# An antibody Fv against a protein adenylyltransferase

This site on a protein adenylyltransferase posed a problem of mixed chemistry. Leucines, isoleucines and aromatic rings lay among acidic side chains and a histidine, so a binder had to cover nonpolar surface without stranding polar groups away from water.

Target sequence: MKLSDIKTKSIPILKKHGIKKAAIFGSYVRGEETKESDIDLLVEFIDVKNKSLLDLIGLEQELEEFFNKKVDVITYNSIHPLLKDYILGEQEVFYEEEY

Starting Fv: VH: QVELVQSGAEVKKPGESLKISCKGSGYTNDYLSVGWVRQAPGKGLEWMGIILPVLSVTRYSPSFQGQVTISADKSISTAYLQWSSLKASDTAMYYCATYIDGSTGLLYWGQGTLVTVSS VL: DIALTQPASVSGSPGQSITISCTGTSSDVEDYEYVSWYQQHPGKAPKLMIYDVSIRPSGVSNRFSGSKSGNTASLTISGLQAEDEADYYCSSLNRIEKEWVFGGGTKLTVL

A model of the two together, with the target as the first chain:
């Protein structure tokens, strides 16, 4: 699975789940991915106040079923402050709604 | 309820390698960041570093950068602290602890692993 | 160069209020965000008493309160009890230096 396929094919699912921003992180961005590599995504929901862990799990499960790979989804708000600069500096944003 | 269980006490000689573990239970995932804290005998607490296991992102205190390796295996909810070559000055109690989501408080603590390095 | 200075010891009598200070040595007072306080009894792991300057985790007595003014954070223990006798550590994240630090600790004695 190529990085460009992950970006392009995930967008309809991300829109369905009310995501306004998404980025890829990890081995796929560094070009170090293997067939066993997880897909790591950072997301921001449009309506963050009405979203729960169940919404995040639902997004993960649909993406995992679609790609037939392990997908880890984390929100920007859950990132520890000490880690934020590293993660934001290495992420590759591929989807963002403008409002 | 989160519970962190650390590996048992270790007695080592200088120059030996060591990997100690911190296994989490009672929560649904390893989305919480895990910190490692050192306490030398009779001394205060020292922050060593932090890992976010789900993304495998790690940051070290400058005092410990290059001295230890922090890692995790998210499939078994376990974080690790590792030395390639122990020194006598590594003798200490080592705690793992989890941060509260989105904050810097270390809420859940392991019981500690005593590491003794002596000839 | 980041440090948090605490008094080496403080004491009080049962029923009194005491305050433990935690002062940053950085030139930028905003560097000391995310202040937390830990209680440690001998032979035990630390326990989180206060995080994010003033928030108590569930199960922590409301006798414990936290505050911050400039680069000085304070832990106040009201209605002092014998079981409050312990070591207390502050800690803070310095966002500019990207470094987490603990204070040197304060031994609280209840007389």
């Amino acid at each position: 699975m190529k990085l460009s396929d992950i970006k392009t094919k995930s967008i309809p699912i991300l829109k369905k789940h009310g995501i306004k921003k998404a980025a890829i992180f990890g081995s796929y961005v560094r070009g170090e991915e293997t067939k066993e590599s997880d897909i790591d995504l950072l997301v921001e929901f449009i309506d963050v106040k009405n979203k729960s862990l169940l919404d995040l799990i639902g997004l993960e499960q649909e993406l995992e079923e679609f790609f037939n790979k392990k997908v880890d989804v984390i929100t920007y708000n859950s990132i520890h402050p000490l880690l934020k600069d590293y993660i934001l500096g290495e992420q590759e944003v591929f989807y963002e709604e403008e409002y | 309820q989160v519970e962190l269980v650390q590996s048992g006490a270790e007695v080592k000689k200088p120059g030996e390698s060591l990997k100690i573990s911190c296994k989490g239970s009672g929560y649904t995932n390893d989305y919480l960041s895990v910190g490692w804290v050192r306490q030398a005998p009779g001394k205060g607490l020292e922050w060593m570093g932090i890992i976010l296991p789900v993304l495998s992102v790690t940051r070290y205190s400058p005092s410990f950068q290059g001295q230890v390796t922090i890692s995790a295996d998210k499939s078994i909810s376990t974080a690790y602290l590792q030395w390639s070559s122990l020194k006598a000055s590594d003798t200490a109690m080592y705690y793992c602890a989890t941060y509260i989501d989105g904050s810097t408080g270390l809420l859940y603590w392991g019981q500690g692993t005593l590491v003794t390095v002596s000839s | 160069d980041i440090a948090l200075t605490q008094p080496a010891s403080v004491s009080g009598s049962p029923g009194q209020s005491i305050t433990i200070s935690c002062t940053g040595t950085s030139s930028d007072v905003e560097d000391y965000e995310y202040v937390s306080w830990y209680q440690q009894h001998p032979g035990k792991a630390p326990k989180l008493m206060i995080y994010d300057v003033s928030i108590r985790p569930s199960g922590v007595s409301n006798r414990f309160s936290g505050s911050k003014s400039g680069n000085t954070a304070s832990l106040t223990i009201s209605g002092l009890q014998a079981e409050d006798e312990a070591d207390y550590y502050c800690s803070s994240l310095n966002r500019i230096e990207k470094e987490w630090v603990f204070g040197g600790g304060t031994k609280l004695t209840v007389l």

All structures and effects on binding described here were computed by a predictive model, and none was measured. Numbering is sequential along each chain. H: and L: mark the binder's heavy and light chains, and unprefixed residues, such as histidine H80, are the target's. Each step was built on and compared with the incumbent, the best design up to that point.

## The target's H80 to L83 stretch

Step 1 combined R to V at position H:59 with W to I at position L:100. The arginine had rested against L82, which the tryptophan only grazed. The model estimated that the pair boosted binding, and the variant became the incumbent. H:V59 met L83, L:I100 met H80 and L82, and H:Y31 reached I74, while the salt bridge from L:K98 to D85 disappeared. Aliphatic side chains probably suited this leucine patch, though neither mutation could be credited alone.

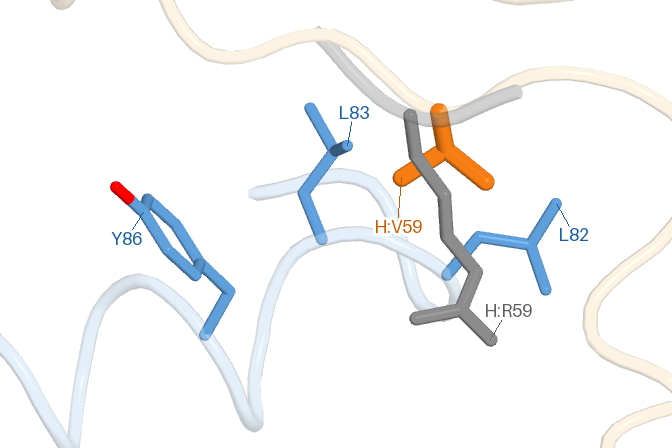
R to V at H:59 with L82, L83 and Y86; close-ups show the old side chain in gray, the new in orange and target residues in blue. Only one of the repeated predictions is pictured each time, with dashes for its possible hydrogen bonds; the text follows the consensus of the predictions, so the two can differ.

Step 2 changed S to T at position H:103, where serine had skimmed H80 and P81. With this mutation, predicted binding held steady, and the incumbent stayed. Threonine made the same marginal contacts, so its extra methyl apparently found little to cover.

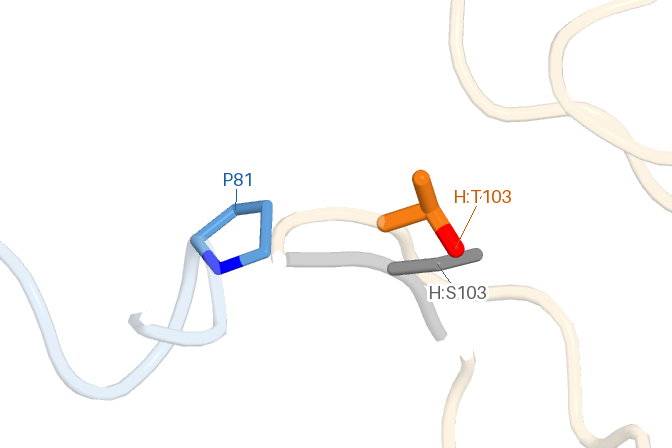
S to T at H:103, beside P81.

Step 3 changed L to R at position L:93, which had leaned on L82. The binder bearing arginine was predicted to perform like the incumbent and was not kept. L:R93 only brushed P81, and H:Y31 left I74. The leucine's contact therefore seemed dispensable.

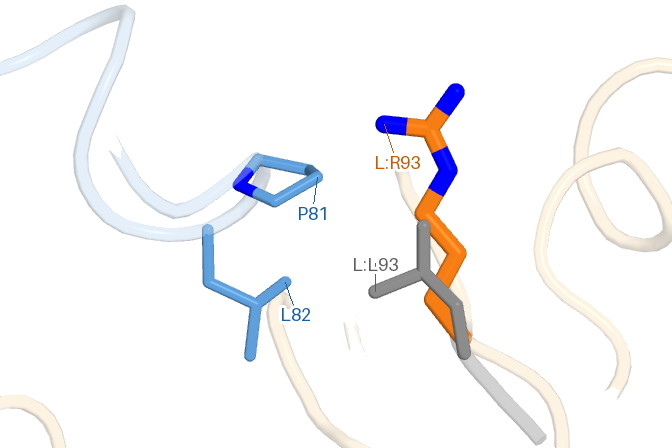
L to R at L:93, with P81 and L82.

Step 4 changed T to L at position H:104, which had sat against H80 and P81. In this model, the mutation left the binder far worse at binding, and threonine stayed. The variant could not be placed reliably on the target. Leucine may have been too large, but there were no dependable contacts to confirm it.

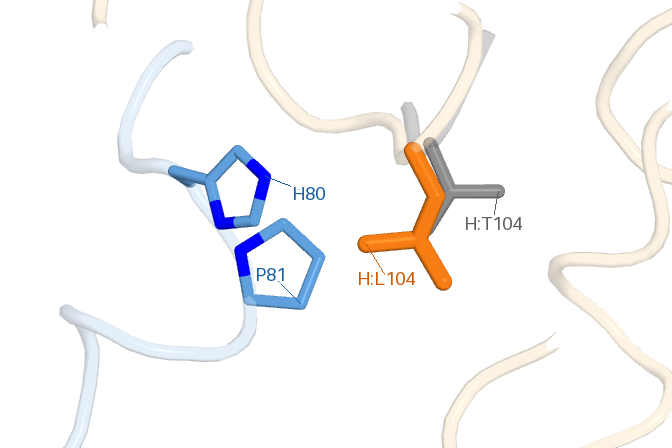
T to L at H:104, with H80 and P81.

Step 5 changed V to M at position H:59, where valine had touched L83. The prediction classed the mutation as affinity-enhancing, and it entered the incumbent. Methionine spanned L82 and L83, while L:I100 lost L82 and H:Y31 traded I74 for L53. A long, flexible, nonpolar chain plausibly covered both leucines better than valine or arginine had.

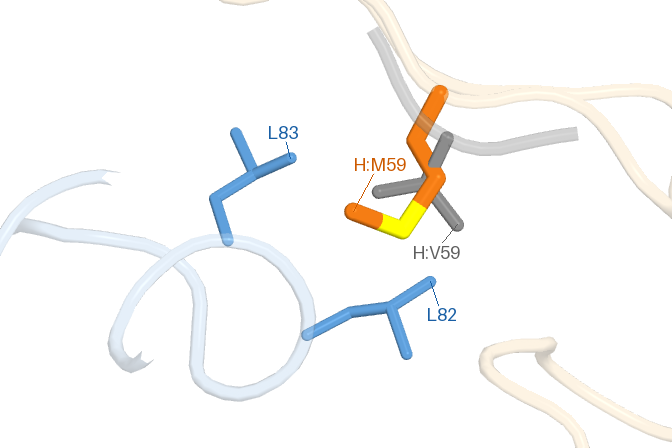
V to M at H:59, with L82 and L83.

## CDR-H2 and the surface around I74 and H80

Step 6 paired V to I at position H:54 with Y to W at position H:99. The valine had lain against D72 and I74, and the tyrosine against H80. In the computation, the pair appeared to compromise binding severely, and it was dropped. H:I54 kept only D72, while H:W99 still met H80. H:V57 lost L83, H:M59 lost L82, and the backbone hydrogen bond from H:G102 to S78 broke. Added bulk at either position may have displaced the neighbouring loops.

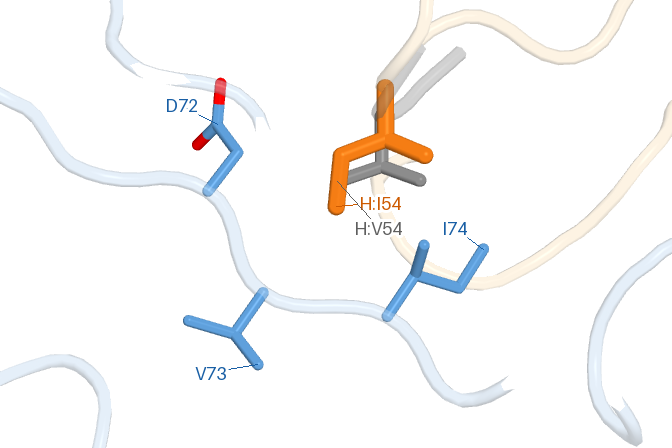
V to I at H:54, with D72, V73 and I74.

Step 7 changed I to P at position H:50, which had nestled against H80 and L83. The model estimated that this greatly diminished binding, so isoleucine stayed. No trustworthy binding arrangement emerged. Proline restricts the backbone and lacks an amide hydrogen, so it may have distorted the base of CDR-H2.

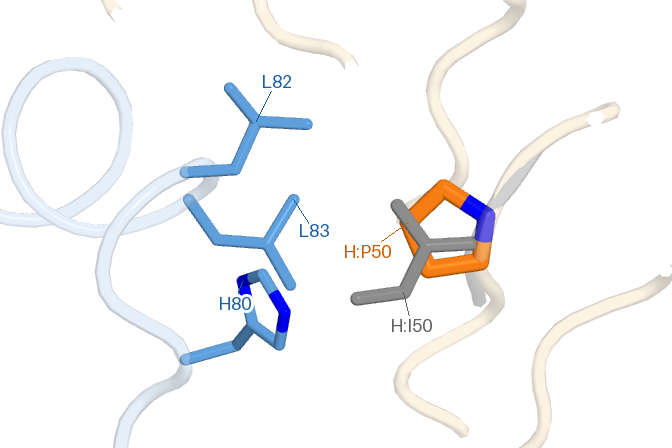
I to P at H:50, with the variant laid onto the earlier design's pose beside H80, L82 and L83.

Step 8 changed L to W at position H:52, which had contacted I74 and L83. With tryptophan, predicted binding weakened sharply, and the incumbent stood. The binder shifted, and H:W52 found no lasting partner. H:I50 lost L83, and H:Y31 lost both L53 and its hydrogen bond to E60. The indole was probably too big for the space leucine had filled.

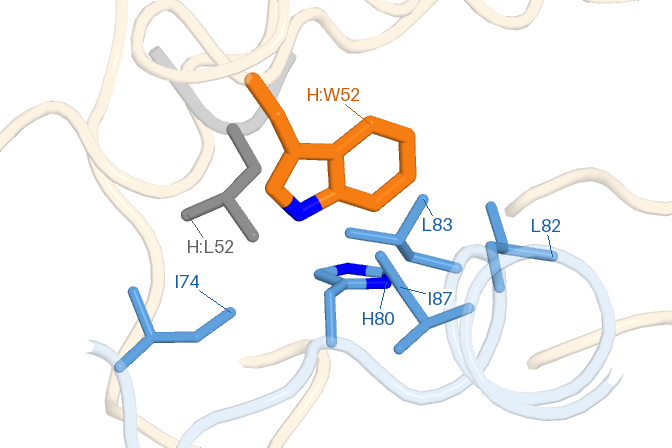
L to W at H:52, with I74, H80, L82, L83 and I87.

## The heavy-chain loops, the L53 helix and S78

Step 9 changed N to F at position H:29, which had made no consistent target contact. The binder bearing phenylalanine outperformed the incumbent in the prediction and replaced it. H:F29 had no stable partner on the target either, but H:Y27 gained L54, H:Y31 gained I57 and L:I100 regained L82, while H:V57 lost I87. The benefit was presumably indirect, perhaps from settling CDR-H1 against the target helix.

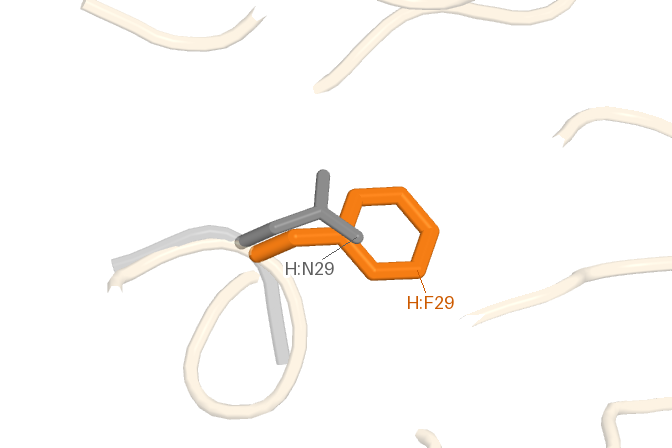
N to F at H:29, with no target residue near enough to draw.

Step 10 combined M to R at position H:59 with G to P at position H:102. Methionine had covered L82 and L83, and glycine had made the backbone bond to S78. In this model, the pair left the binder much worse at binding, and neither mutation was kept. H:R59 touched only L82, H:P102 met P81 instead of bonding to S78, and CDR-H1 lost contacts along the helix. Both reduced leucine coverage and a constrained backbone could have contributed.

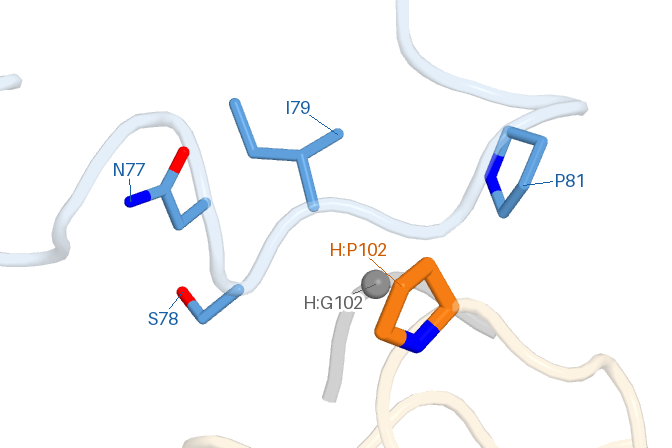
G to P at H:102, with N77, S78, I79 and P81.

Step 11 changed Y to E at position H:99, whose ring had lain against H80. The prediction classed this as strongly affinity-reducing, and tyrosine stayed. Glutamate still touched H80, but H:Y27 lost L54, H:Y31 lost I57 and H:V57 lost L83. As with tryptophan, reaching the histidine was not enough, which suggested that tyrosine's particular size and lack of charge mattered.

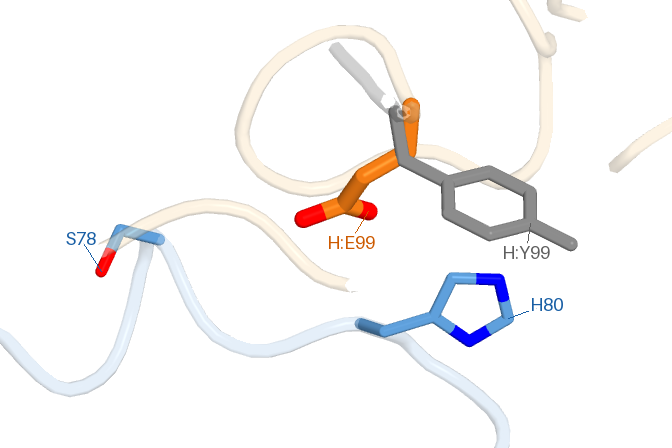
Y to E at H:99, with S78 and H80.

Step 12 paired Y to F at position H:31 with I to L at position H:50. The tyrosine had touched L53, L56, I57 and E60, hydrogen bonding to the last, and the isoleucine had met H80 and L83. The pair appeared to compromise modelled binding and was set aside. H:L50 kept both partners, but H:F31 lay against E60 and I74 without the hydrogen bond, and H:Y27 lost L54. The missing hydroxyl was a plausible cause, although its effect was not isolated.

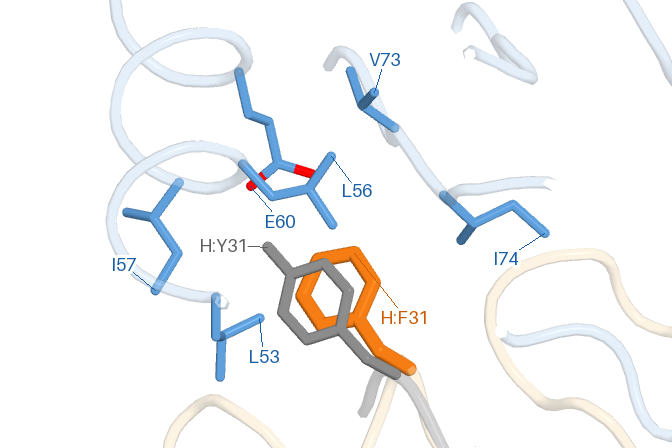
Y to F at H:31, with L53, L56, I57, E60, V73 and I74.

## CDR-L3 and the adjoining heavy-chain surface

Step 13 changed N to D at position L:94, which had scarcely reached L82. The model estimated that binding was essentially unchanged, and the incumbent remained. Aspartate was just as peripheral, probably leaving its charge in water. H:Y27 lost L54 at no evident cost.

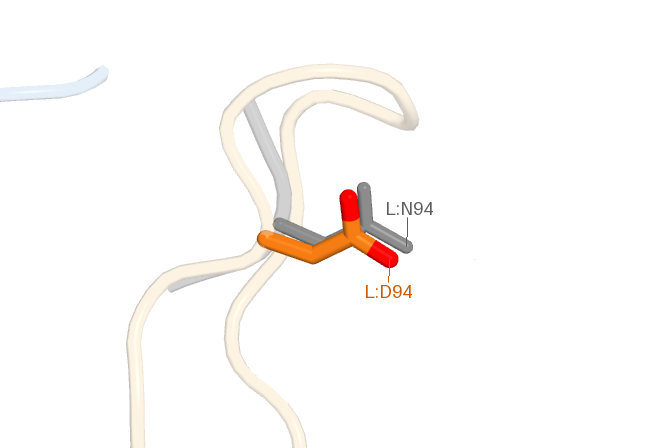
N to D at L:94, with no target residue near enough to draw.

Step 14 changed I to R at position H:50, the neighbour of H80 and L83. With arginine, predicted binding weakened greatly, and the mutation was discarded. The binder took a different pose, in which H:R50 lay against L54 and D55, hydrogen bonding to the L54 backbone and forming a salt bridge with D55. The original site probably could not accommodate a long, charged side chain.

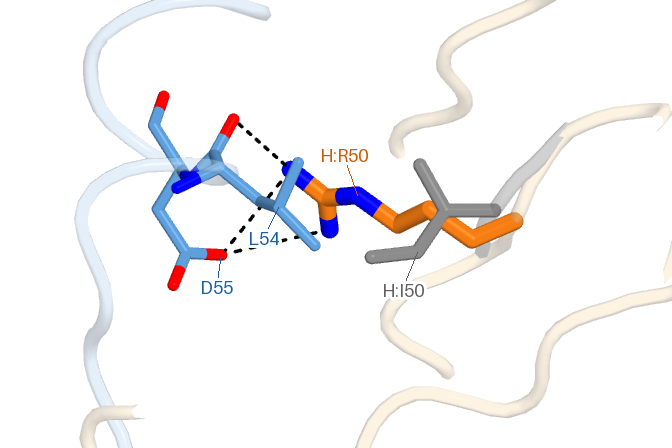
I to R at H:50, with the old binder laid onto the new pose beside L54 and D55.

Step 15 combined L to V at position H:55 with V to Y at position H:57. The leucine had touched F25, D40, I74 and I87, and the valine F25, L83 and Y86. The binder bearing both was predicted to underperform the incumbent and was not kept. H:V55 retained only F25. H:Y57 met F25, Y86 and I87 and hydrogen bonded to R30 and E90, but H:V54 lost I74 and H:M59 lost L83. The new polar bonds apparently did not repay the lost nonpolar packing.

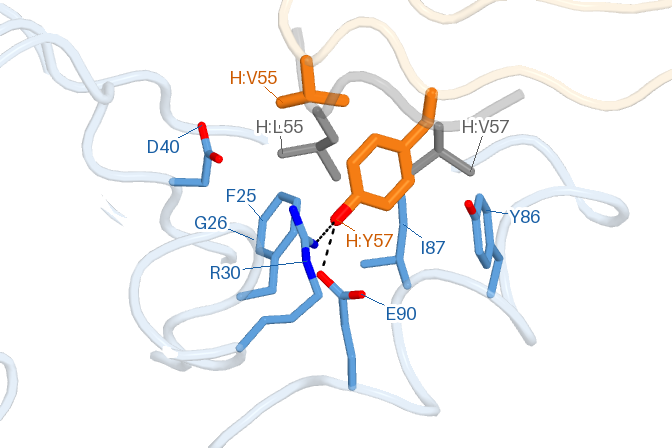
V to Y at H:57 and L to V at H:55, with F25, G26, R30, D40, Y86, I87 and E90.

Step 16 changed G to F at position H:102, the backbone partner of S78. In this model, the mutation left the binder far worse at binding, so glycine stayed. Phenylalanine lost the hydrogen bond and merely grazed N77, while CDR-H1 lost packing against L54, I57 and E60. Together with the proline variant, this suggested a turn that needed glycine's small size or flexibility.

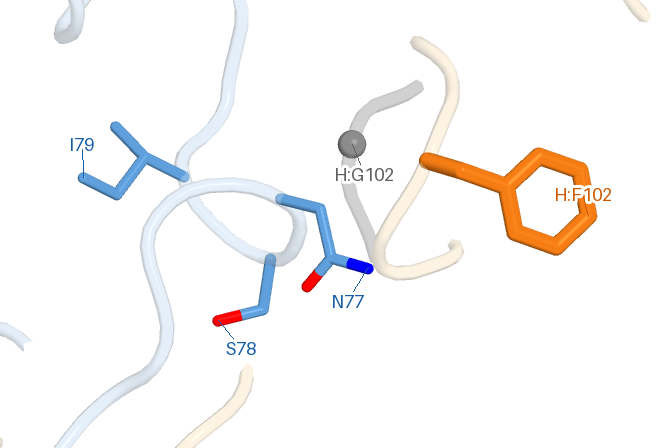
G to F at H:102, with N77, S78 and I79.

Step 17 changed L to F at position L:93, which had rested on L82. The prediction classed the mutation as strongly affinity-reducing, and leucine stayed. The ring touched both P81 and L82, and L:K98 regained D85, but H:V54 lost I74. Since flexible arginine had been tolerated here, rigid bulk may have nudged the binder out of register.

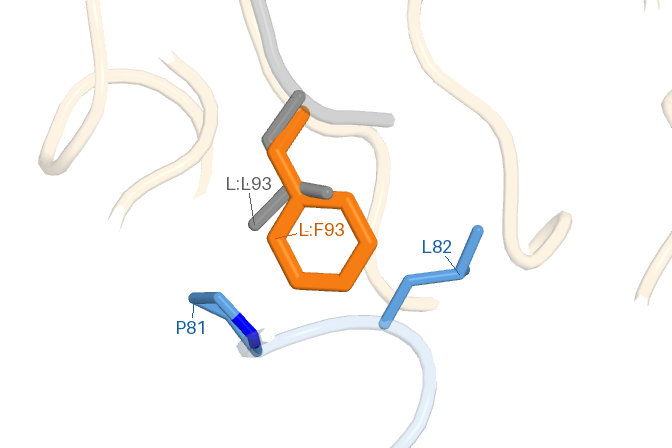
L to F at L:93, with P81 and L82.

## The interface as a whole

The design from step 9 ranked highest, with predicted binding far better than that of the start. It carried N to F at position H:29, R to M at position H:59 and W to I at position L:100. Confidence in its modelled interface was moderate.

Final Fv: VH: QVELVQSGAEVKKPGESLKISCKGSGYTFDYLSVGWVRQAPGKGLEWMGIILPVLSVTMYSPSFQGQVTISADKSISTAYLQWSSLKASDTAMYYCATYIDGSTGLLYWGQGTLVTVSS VL: DIALTQPASVSGSPGQSITISCTGTSSDVEDYEYVSWYQQHPGKAPKLMIYDVSIRPSGVSNRFSGSKSGNTASLTISGLQAEDEADYYCSSLNRIEKEIVFGGGTKLTVL

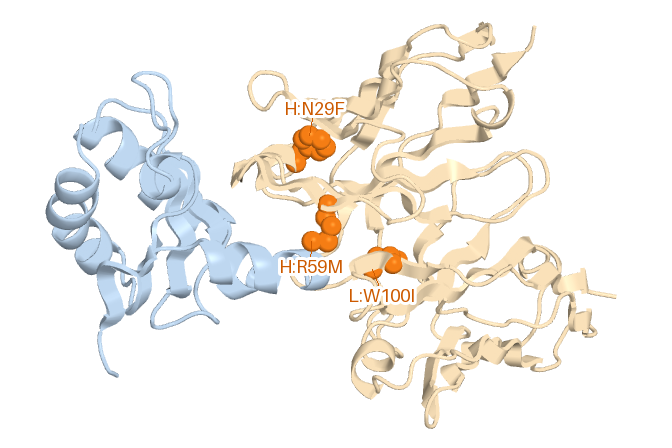
The whole final complex, with the target in pale blue, the binder in pale orange and side chains that differ from the start as orange spheres.

The predictions favored closely fitted nonpolar side chains over H80, L82 and L83, supplied by H:I50, H:L52, H:M59 and L:I100. The aliphatic H:V54, H:L55 and H:V57 extended that cover toward F25, I74, Y86 and I87. In CDR-H3, they favored tyrosine at H:99 against H80, glycine at H:102 for the S78 backbone, and compact threonine at H:104. Along the L53 helix, the preferred arrangement had H:Y31 bonded to E60, with phenylalanine at H:29 probably helping indirectly.

The predictions argued against charge at H:50 or H:99, proline at H:50, and the bulkier replacements tried at H:52, H:102 and H:104, as well as an aromatic ring at L:93. Conservative mutations at H:103 and L:94 made little difference. Extra polar contacts were a poor guide, since the salt bridge from L:K98 to D85 returned only in variants with much weaker predicted binding. For this target, the predictions favored preserving the nonpolar fit over adding such bonds.